# Mutating a minibinder against an Ivy family lysozyme inhibitor

The target is the Ivy family c-type lysozyme inhibitor from Methylobacterium fujisawaense.

Target sequence: MRRLLHVVVTVAALAPLPAQPVEPLGAALTFPQLVAGNPAYRMAWDRLLAEIPATDQKATFMRSLAGPATPMHAVGGDGRLLMVGTLCEPRNCDANDVVVVMIPPTNRMYAVHRRRVDVPLHLRFLGHPDPAMRAILIGQAKLADRPQAAR

Starting minibinder: MKIDKDIKQIEYFYDDDEYLVLLEKKDGSSFMYEFKTKEDLLKVLKKGKDLGIPVFPIDDNSPFDLDEV

Co-folded model of the target and the binder:
Amino acid sequence: MRRLLHVVVTVAALAPLPAQPVEPLGAALTFPQLVAGNPAYRMAWDRLLAEIPATDQKATFMRSLAGPATPMHAVGGDGRLLMVGTLCEPRNCDANDVVVVMIPPTNRMYAVHRRRVDVPLHLRFLGHPDPAMRAILIGQAKLADRPQAAR
Amino acid sequence: MKIDKDIKQIEYFYDDDEYLVLLEKKDGSSFMYEFKTKEDLLKVLKKGKDLGIPVFPIDDNSPFDLDEV
Repeated sequence: MRRLLHVVVTVAALAPLPAQPVEPLGAALTFPQLVAGNPAYRMAWDRLLAEIPATDQKATFMRSLAGPATPMHAVGGDGRLLMVGTLCEPRNCDANDVVVVMIPPTNRMYAVHRRRVDVPLHLRFLGHPDPAMRAILIGQAKLADRPQAAR
Repeated sequence: MKIDKDIKQIEYFYDDDEYLVLLEKKDGSSFMYEFKTKEDLLKVLKKGKDLGIPVFPIDDNSPFDLDEV
């Protein structure tokens, strides 16, 4: 008879940081740089990557965030600010890339992974974009294909 | 162009002087085709409808008349 259970659960209170300003919109950061600097963006990106079959080796550059990347740029519309960036597979940018849309100050992300396997362009949408967001992703991807954007 | 039993639905729209179609596959991925003319797009949409595949504009503001599909 007698139970003396001393479970001292030390709650390490992760006090919320004071309200932090979002990244400056004029900064020339790429998507990989934003993810590297923000754990919430890392978590959101990992959730998108989970939608891709783990054996898909064409998505390796997205998992490692490796390869040429554009600076994020702002796109306005529909009463919201979108931040758009691209990343492509090293030495294979014309055949394998991704467009990412972020909606600050939220952690919400959408993406389209594009591959040229054969004649039709192969797409995988990530983050469950609605039709309007799919159109935005396709439109931004087409802008990235223009010669003046290819610099 | 392969429109077959693996195609779950067809979405279409117009962007940047091109007529676009998304052939959504049952596995969640898509093929995208681009056409210079409305007539070429309409041939694809008709083929999809003849096979019983649902065909939708990507939004409600499509420039196509639904009677043309």

All structures and outcomes described here are computed predictions, with nothing measured at the bench.

## Step 1: F13A/D15L/D27N

We begin with F13->A/D15->L/D27->N. In the binder's first strand, F13 rests on target I138 and D15 grazes target G139 and K142, while loop residue D27 brushes target R124.

The mutant is predicted to bind much more weakly, so the starting sequence remains the working design. L15 reaches I138, but A13 and N27 make no lasting contact, and binder L22 and M32 both lose I138. Thinner packing around that hydrophobic side chain may be the main cost.

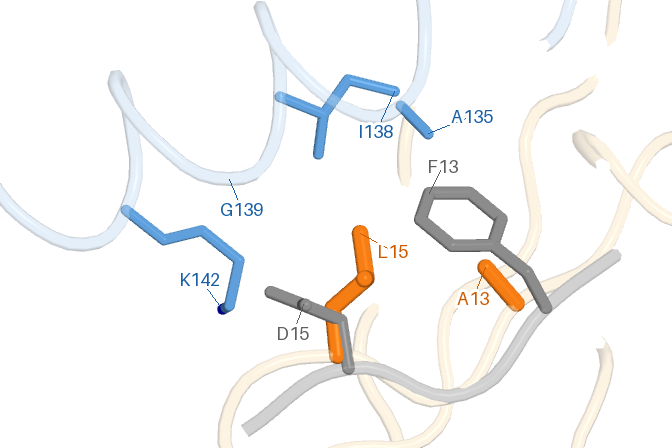
D15->L and F13->A, with old side chains in gray, new ones in orange, and target A135, I138, G139 and K142 in blue. Each close-up shows one of several predicted models, with close polar atoms joined by dashes; the discussion ignores those that don't recur across predictions.

## Step 2: K25S/I58Y

K25->S/I58->Y pairs a second-strand lysine that has no stable target partner with a loop isoleucine lying against P131, R134 and A135 of the target helix.

The pair is predicted to be strongly deleterious. The binder can no longer be placed reliably, leaving no contacts to read. Tyrosine may fit poorly against the helix, though K25->S could contribute.

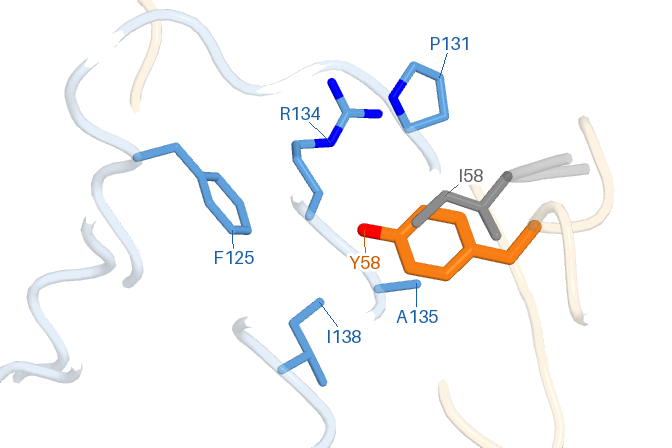
I58->Y beside target P131, R134 and A135.

## Step 3: E11Q/L20M/I58T

Next comes E11->Q/L20->M/I58->T. Binder E11 forms a salt bridge with target R134, L20 leans on target K142, and I58 covers target P131, R134 and A135.

Predicted binding is far weaker. Q11 hydrogen-bonds to the P131 backbone, binder E24 takes over the R134 bridge, and M20 keeps K142, but T58 holds only A135. A smaller, more polar side chain at 58 plausibly covers the helix too poorly, although its effect is not isolated.

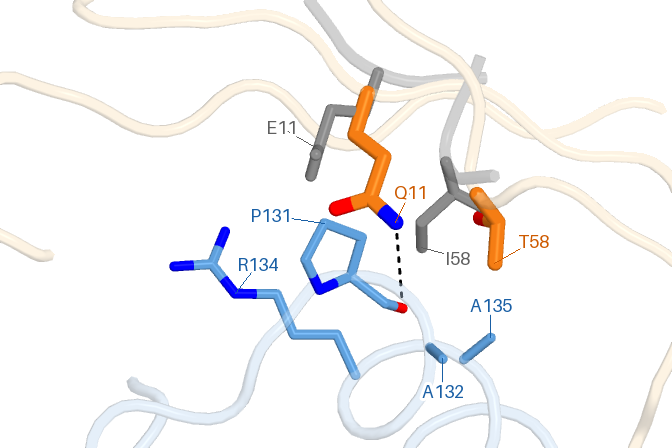
I58->T and E11->Q near target P131, R134 and A135.

## Step 4: F31M/M32V

F31->M/M32->V alters the binder's third strand, which pairs with a target strand. F31 lies over target P120 and H122, while M32 makes a backbone hydrogen bond with target L121 and nestles against L123 and I138.

This variant is predicted to bind much more weakly, and no dependable complex emerges. Losing the ring and shortening the methionine probably removes packing that supports the paired strands.

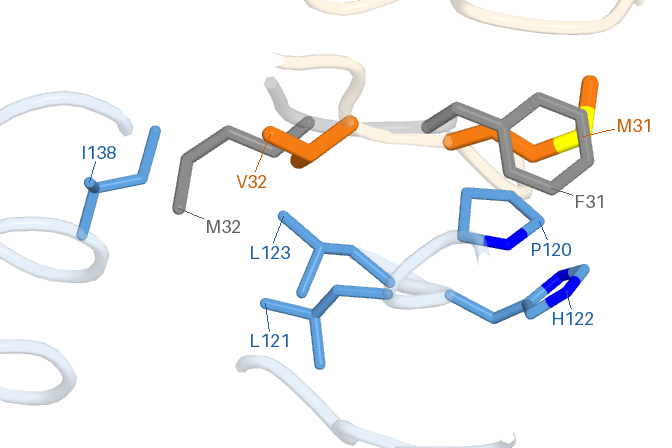
M32->V and F31->M with target P120, L121, H122, L123 and I138.

## Step 5: F13M/D15G/L20F

In F13->M/D15->G/L20->F, the outgoing residues all face the target helix: F13 contacts I138, D15 skims G139 and K142, and L20 meets K142.

The combination is predicted to be highly deleterious. F20 touches both I138 and K142, but M13 and G15 are disengaged, and binder D16 loses its salt bridge to target R146. Glycine may loosen the first strand and the loop that follows it.

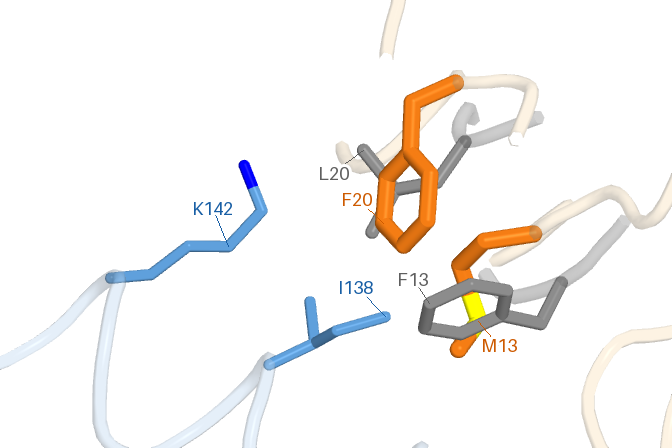
L20->F and F13->M next to target I138 and K142.

## Step 6: D27N/S30K

D27->N/S30->K changes the aspartate that brushes target R124 and a third-strand serine whose backbone hydrogen-bonds to that of target L123.

Much weaker binding is predicted, with no trustworthy binding geometry. One possible reason is that lysine brings a charge close to the hydrophobic L123 and F125 of the target.

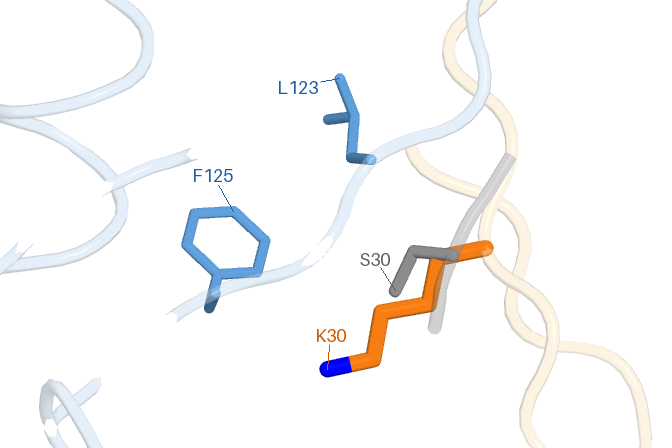
S30->K alongside target L123 and F125.

## Step 7: G28Y/S30I

G28->Y/S30->I enlarges two third-strand residues. G28 has only a glancing contact with target R124, and S30 pairs with target L123.

The result is predicted to bind more weakly. I30 keeps the backbone bond and adds packing against target L123 and F125, while Y28 finds no partner and binder S29 loses its hydrogen bond to target H122. The added bulk, or the loss of glycine's flexibility, may strain this strand.

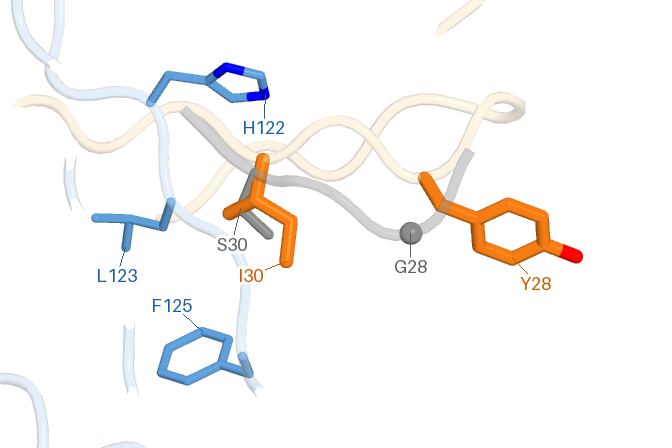
S30->I and G28->Y by target H122, L123 and F125.

## Step 8: E11Y/S30M

With E11->Y/S30->M, the binder exchanges the glutamate that bridges to target R134 and, again, the serine paired with target L123.

These mutations are predicted to be severely deleterious, and the binder's placement becomes uncertain. Both introduce larger side chains, so crowding is conceivable, but there are no contacts to confirm it.

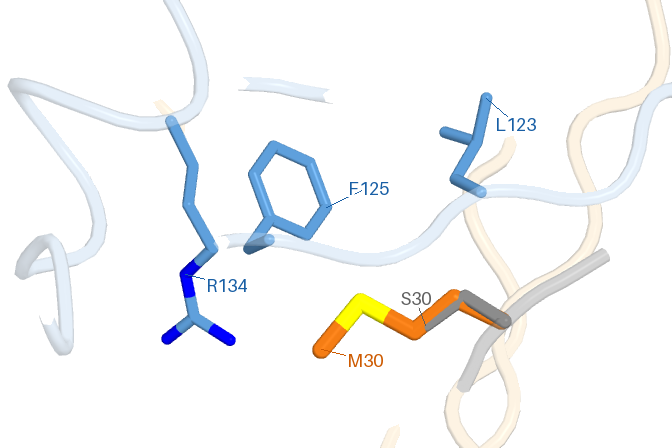
S30->M with target L123, F125 and R134.

## Step 9: D15Y/M32W

D15->Y/M32->W introduces two aromatics. D15 sits at the fringe of target G139 and K142, whereas M32 bonds to the target L121 backbone and lies against L123 and I138.

The binder is predicted to hold on far more weakly, with no well-defined complex. Tryptophan may be too big for the space between the target's strand and helix, though the tyrosine could share the blame.

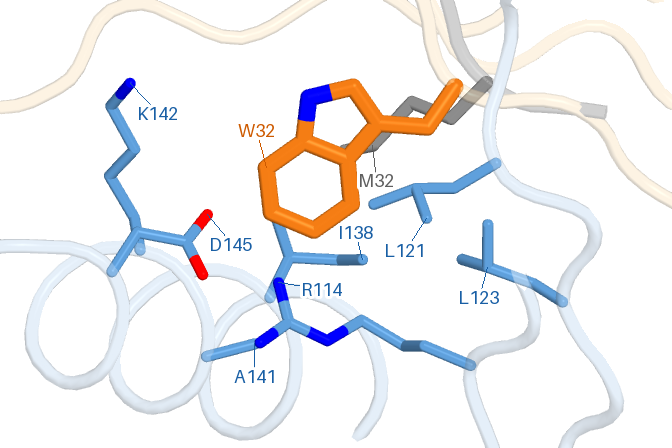
M32->W among target L121, L123, I138 and K142.

## Step 10: E18R/P63N

E18->R/P63->N reverses the charge of a second-strand glutamate that bridges to target K142, and replaces a loop proline with no regular target contact.

The change is predicted to be deleterious. Neither new residue engages the target. The simplest reading is that a positive side chain near K142 forfeits a useful attraction.

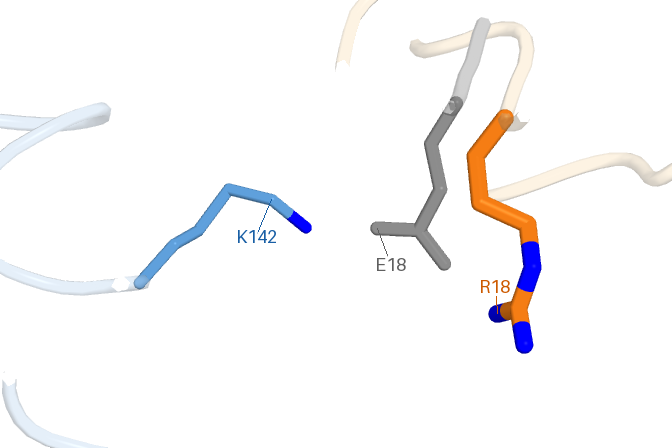
E18->R and target K142.

## Step 11: D15I/I58L

Still on the starting sequence, D15->I/I58->L replaces the aspartate skirting target G139 and K142 and the isoleucine on target P131, R134 and A135.

This design is predicted to bind more tightly and becomes the working design. I15 packs against K142, while L58 preserves the isoleucine's contacts. Isoleucine suits a strand and can lie along the aliphatic part of a lysine, which may explain the gain, though a better fit at 58 is also possible.

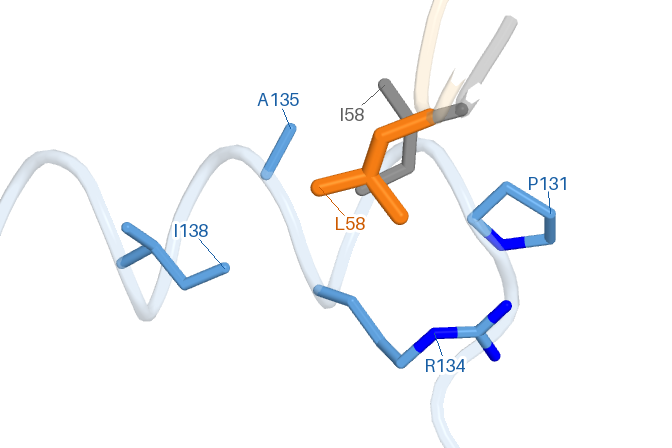
I58->L against target P131, R134, A135 and I138.

## Step 12: E18N/D27K/M32A

E18->N/D27->K/M32->A involves the E18 bridge to target K142, the faint D27 contact with target R124, and M32, which now packs against target L121, L123 and I138.

Binding is predicted to weaken sharply. N18 hardly reaches K142, K27 has no partner, and A32 keeps its backbone bond but packs only against L123. Lost charge pairing and lost hydrophobic bulk probably add up.

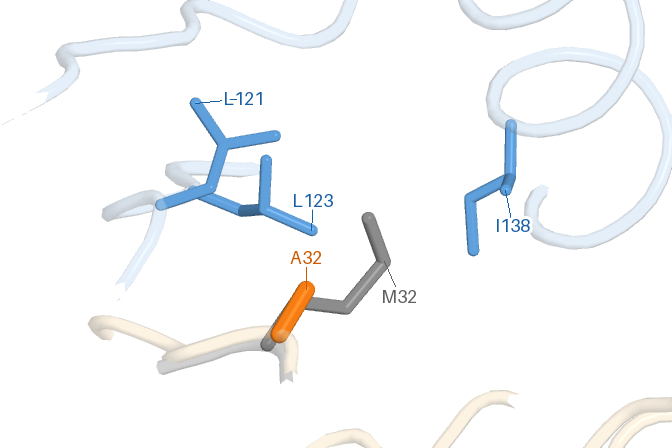
M32->A facing target L121, L123 and I138.

## Step 13: E34M/D59Q

E34->M/D59->Q removes two acids. Third-strand E34 forms a salt bridge with target K142, and loop residue D59 just reaches target A135.

The pair is predicted to be neutral, and the working design stays as it is. M34 only grazes K142, and Q59 makes no persistent contact. The bridge seems dispensable, perhaps because binder E18 already pairs with that lysine.

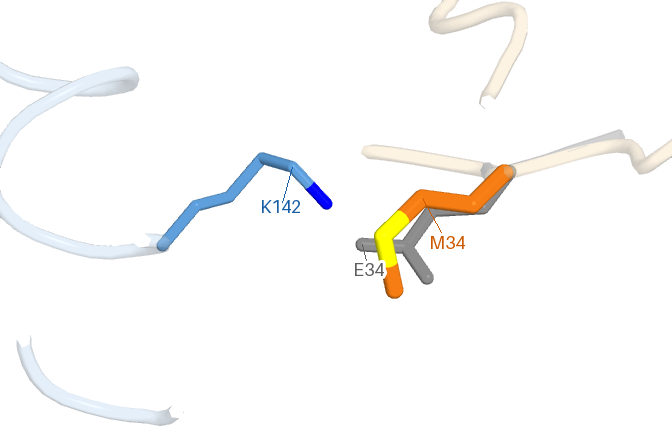
E34->M near target K142.

## Step 14: D27W/L58Y

D27->W/L58->Y puts aromatics into two binder loops, where D27 lightly touches target R124 and L58 covers target P131, R134 and A135.

Weaker binding is predicted. W27 does not engage, and Y58 contacts target A132 in place of R134, while binder L22 loses target I138. As in step 2, tyrosine may be the wrong shape for this site, although neither step tests it alone.

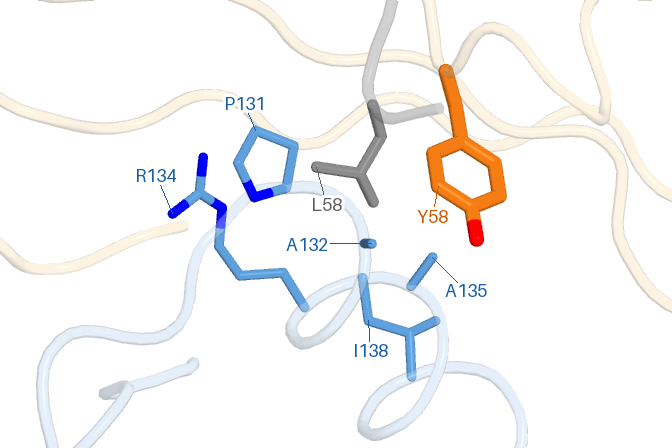
L58->Y over target P131, A132, R134 and A135.

## Step 15: S29E/L66E

In S29->E/L66->E, the third-strand serine hydrogen-bonds to and rests on target H122, while the loop leucine has no consistent target contact.

Together they are predicted to be beneficial, and both enter the working design. E29 forms salt bridges with target R115 and R124 and packs along R124, whereas E66 makes no lasting contact. Charge complementarity at 29 is the likely reason, though an indirect effect of E66 cannot be excluded.

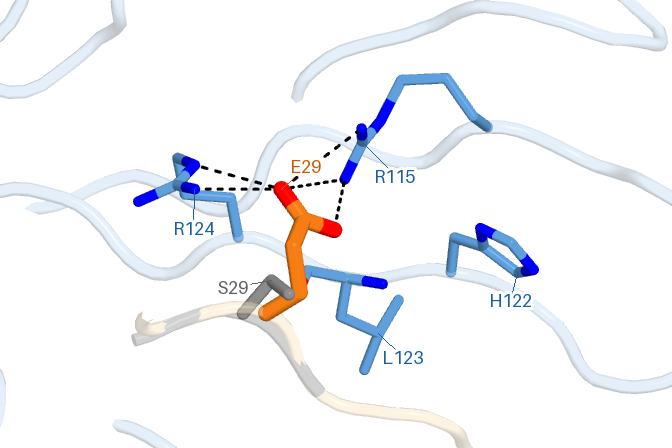
S29->E with target R115, H122 and R124.

## Step 16: S30M/M32L

S30->M/M32->L changes the residues whose backbones pair with target L123 and L121, respectively. The M32 side chain also touches both, along with target I138.

The mutant is predicted to bind much more weakly. The backbone bonds survive and M30 packs against target L123 and F125, but L32 lacks the L121 packing, binder L22 loses I138, and E29 loses its bridge to target R124. As in step 7, a larger residue at 30 may gain contacts at its neighbours' expense.

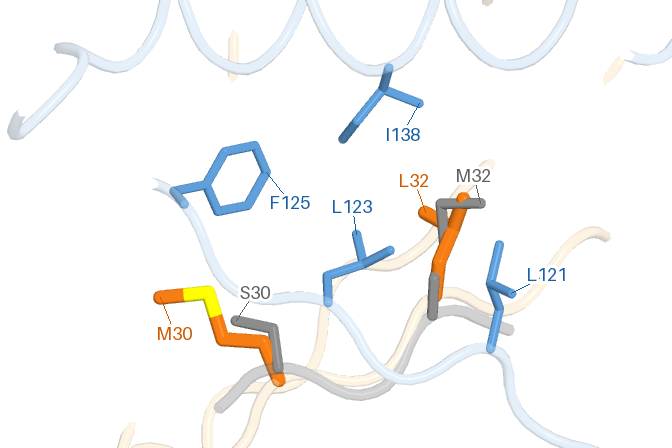
M32->L and S30->M beside target L121, L123, F125 and I138.

## Step 17: E11Q/F13I/E29V

E11->Q/F13->I/E29->V replaces the glutamate bridging to target R134, the phenylalanine now on target A135 and I138, and the glutamate bridging to target R115 and R124.

This combination is predicted to bind more tightly and is kept. Q11 hydrogen-bonds to R134 while binder E24 supplies the salt bridge, I13 touches A135, and V29 rests on target H122. Binder M32 loses its packing with target L121 and I138, so the contacts alone do not explain the gain. Isoleucine and valine both favor strands and may steady the binder's sheet. E11->Q also appeared in the unfavorable step 3, and no single mutation can take the credit.

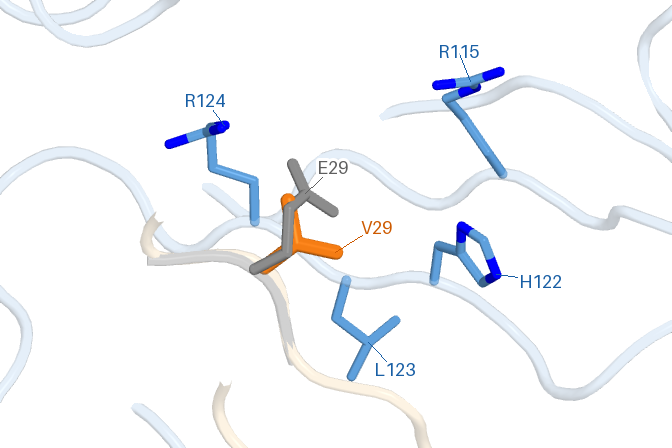
E29->V near target R115, H122 and R124.

## The final design and what the target wants

The best design is the one from step 17, which carries E11->Q/F13->I/D15->I/S29->V/I58->L/L66->E and is predicted to bind far more tightly than the start.

Final sequence: MKIDKDIKQIQYIYIDDEYLVLLEKKDGVSFMYEFKTKEDLLKVLKKGKDLGIPVFPLDDNSPFDEDEV

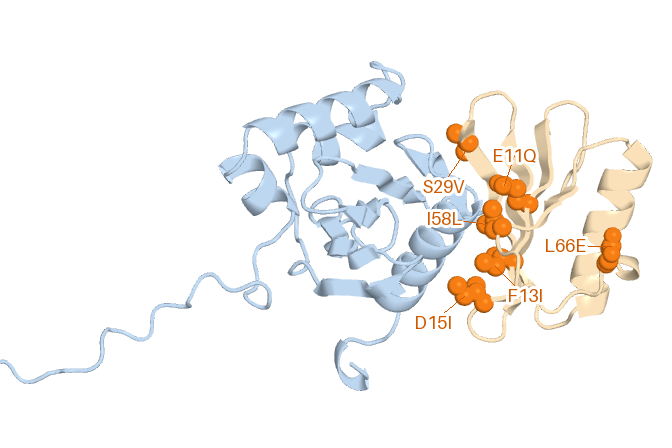
The final complex, with the target in pale blue, the binder in pale orange, and side chains that differ from the start as orange spheres.

The predictions favor a binder that pairs its third strand with target L121 and L123 through the backbones of positions 32 and 30. They prefer a small serine at 30 and a flexible methionine at 32, with F31 lying over target P120 and H122. Every variant that enlarges 30 or replaces M32 fares worse, although always alongside other mutations. Position 29 is more permissive, taking glutamate toward the target's arginines or valine against H122.

Along the target helix, the favored design has aliphatic side chains: I13 on A135, I15 on K142, L22 on I138 and nearby F125, and L58 on P131 and R134. Acids complement the target's basic residues, with E18 at K142, D16 at R146, and E24 joining Q11 at R134, while E34 appears optional. The predictions argue against tyrosine or threonine at 58, a positive charge at 18, and extra bulk in the pairing strand, even where it adds contacts.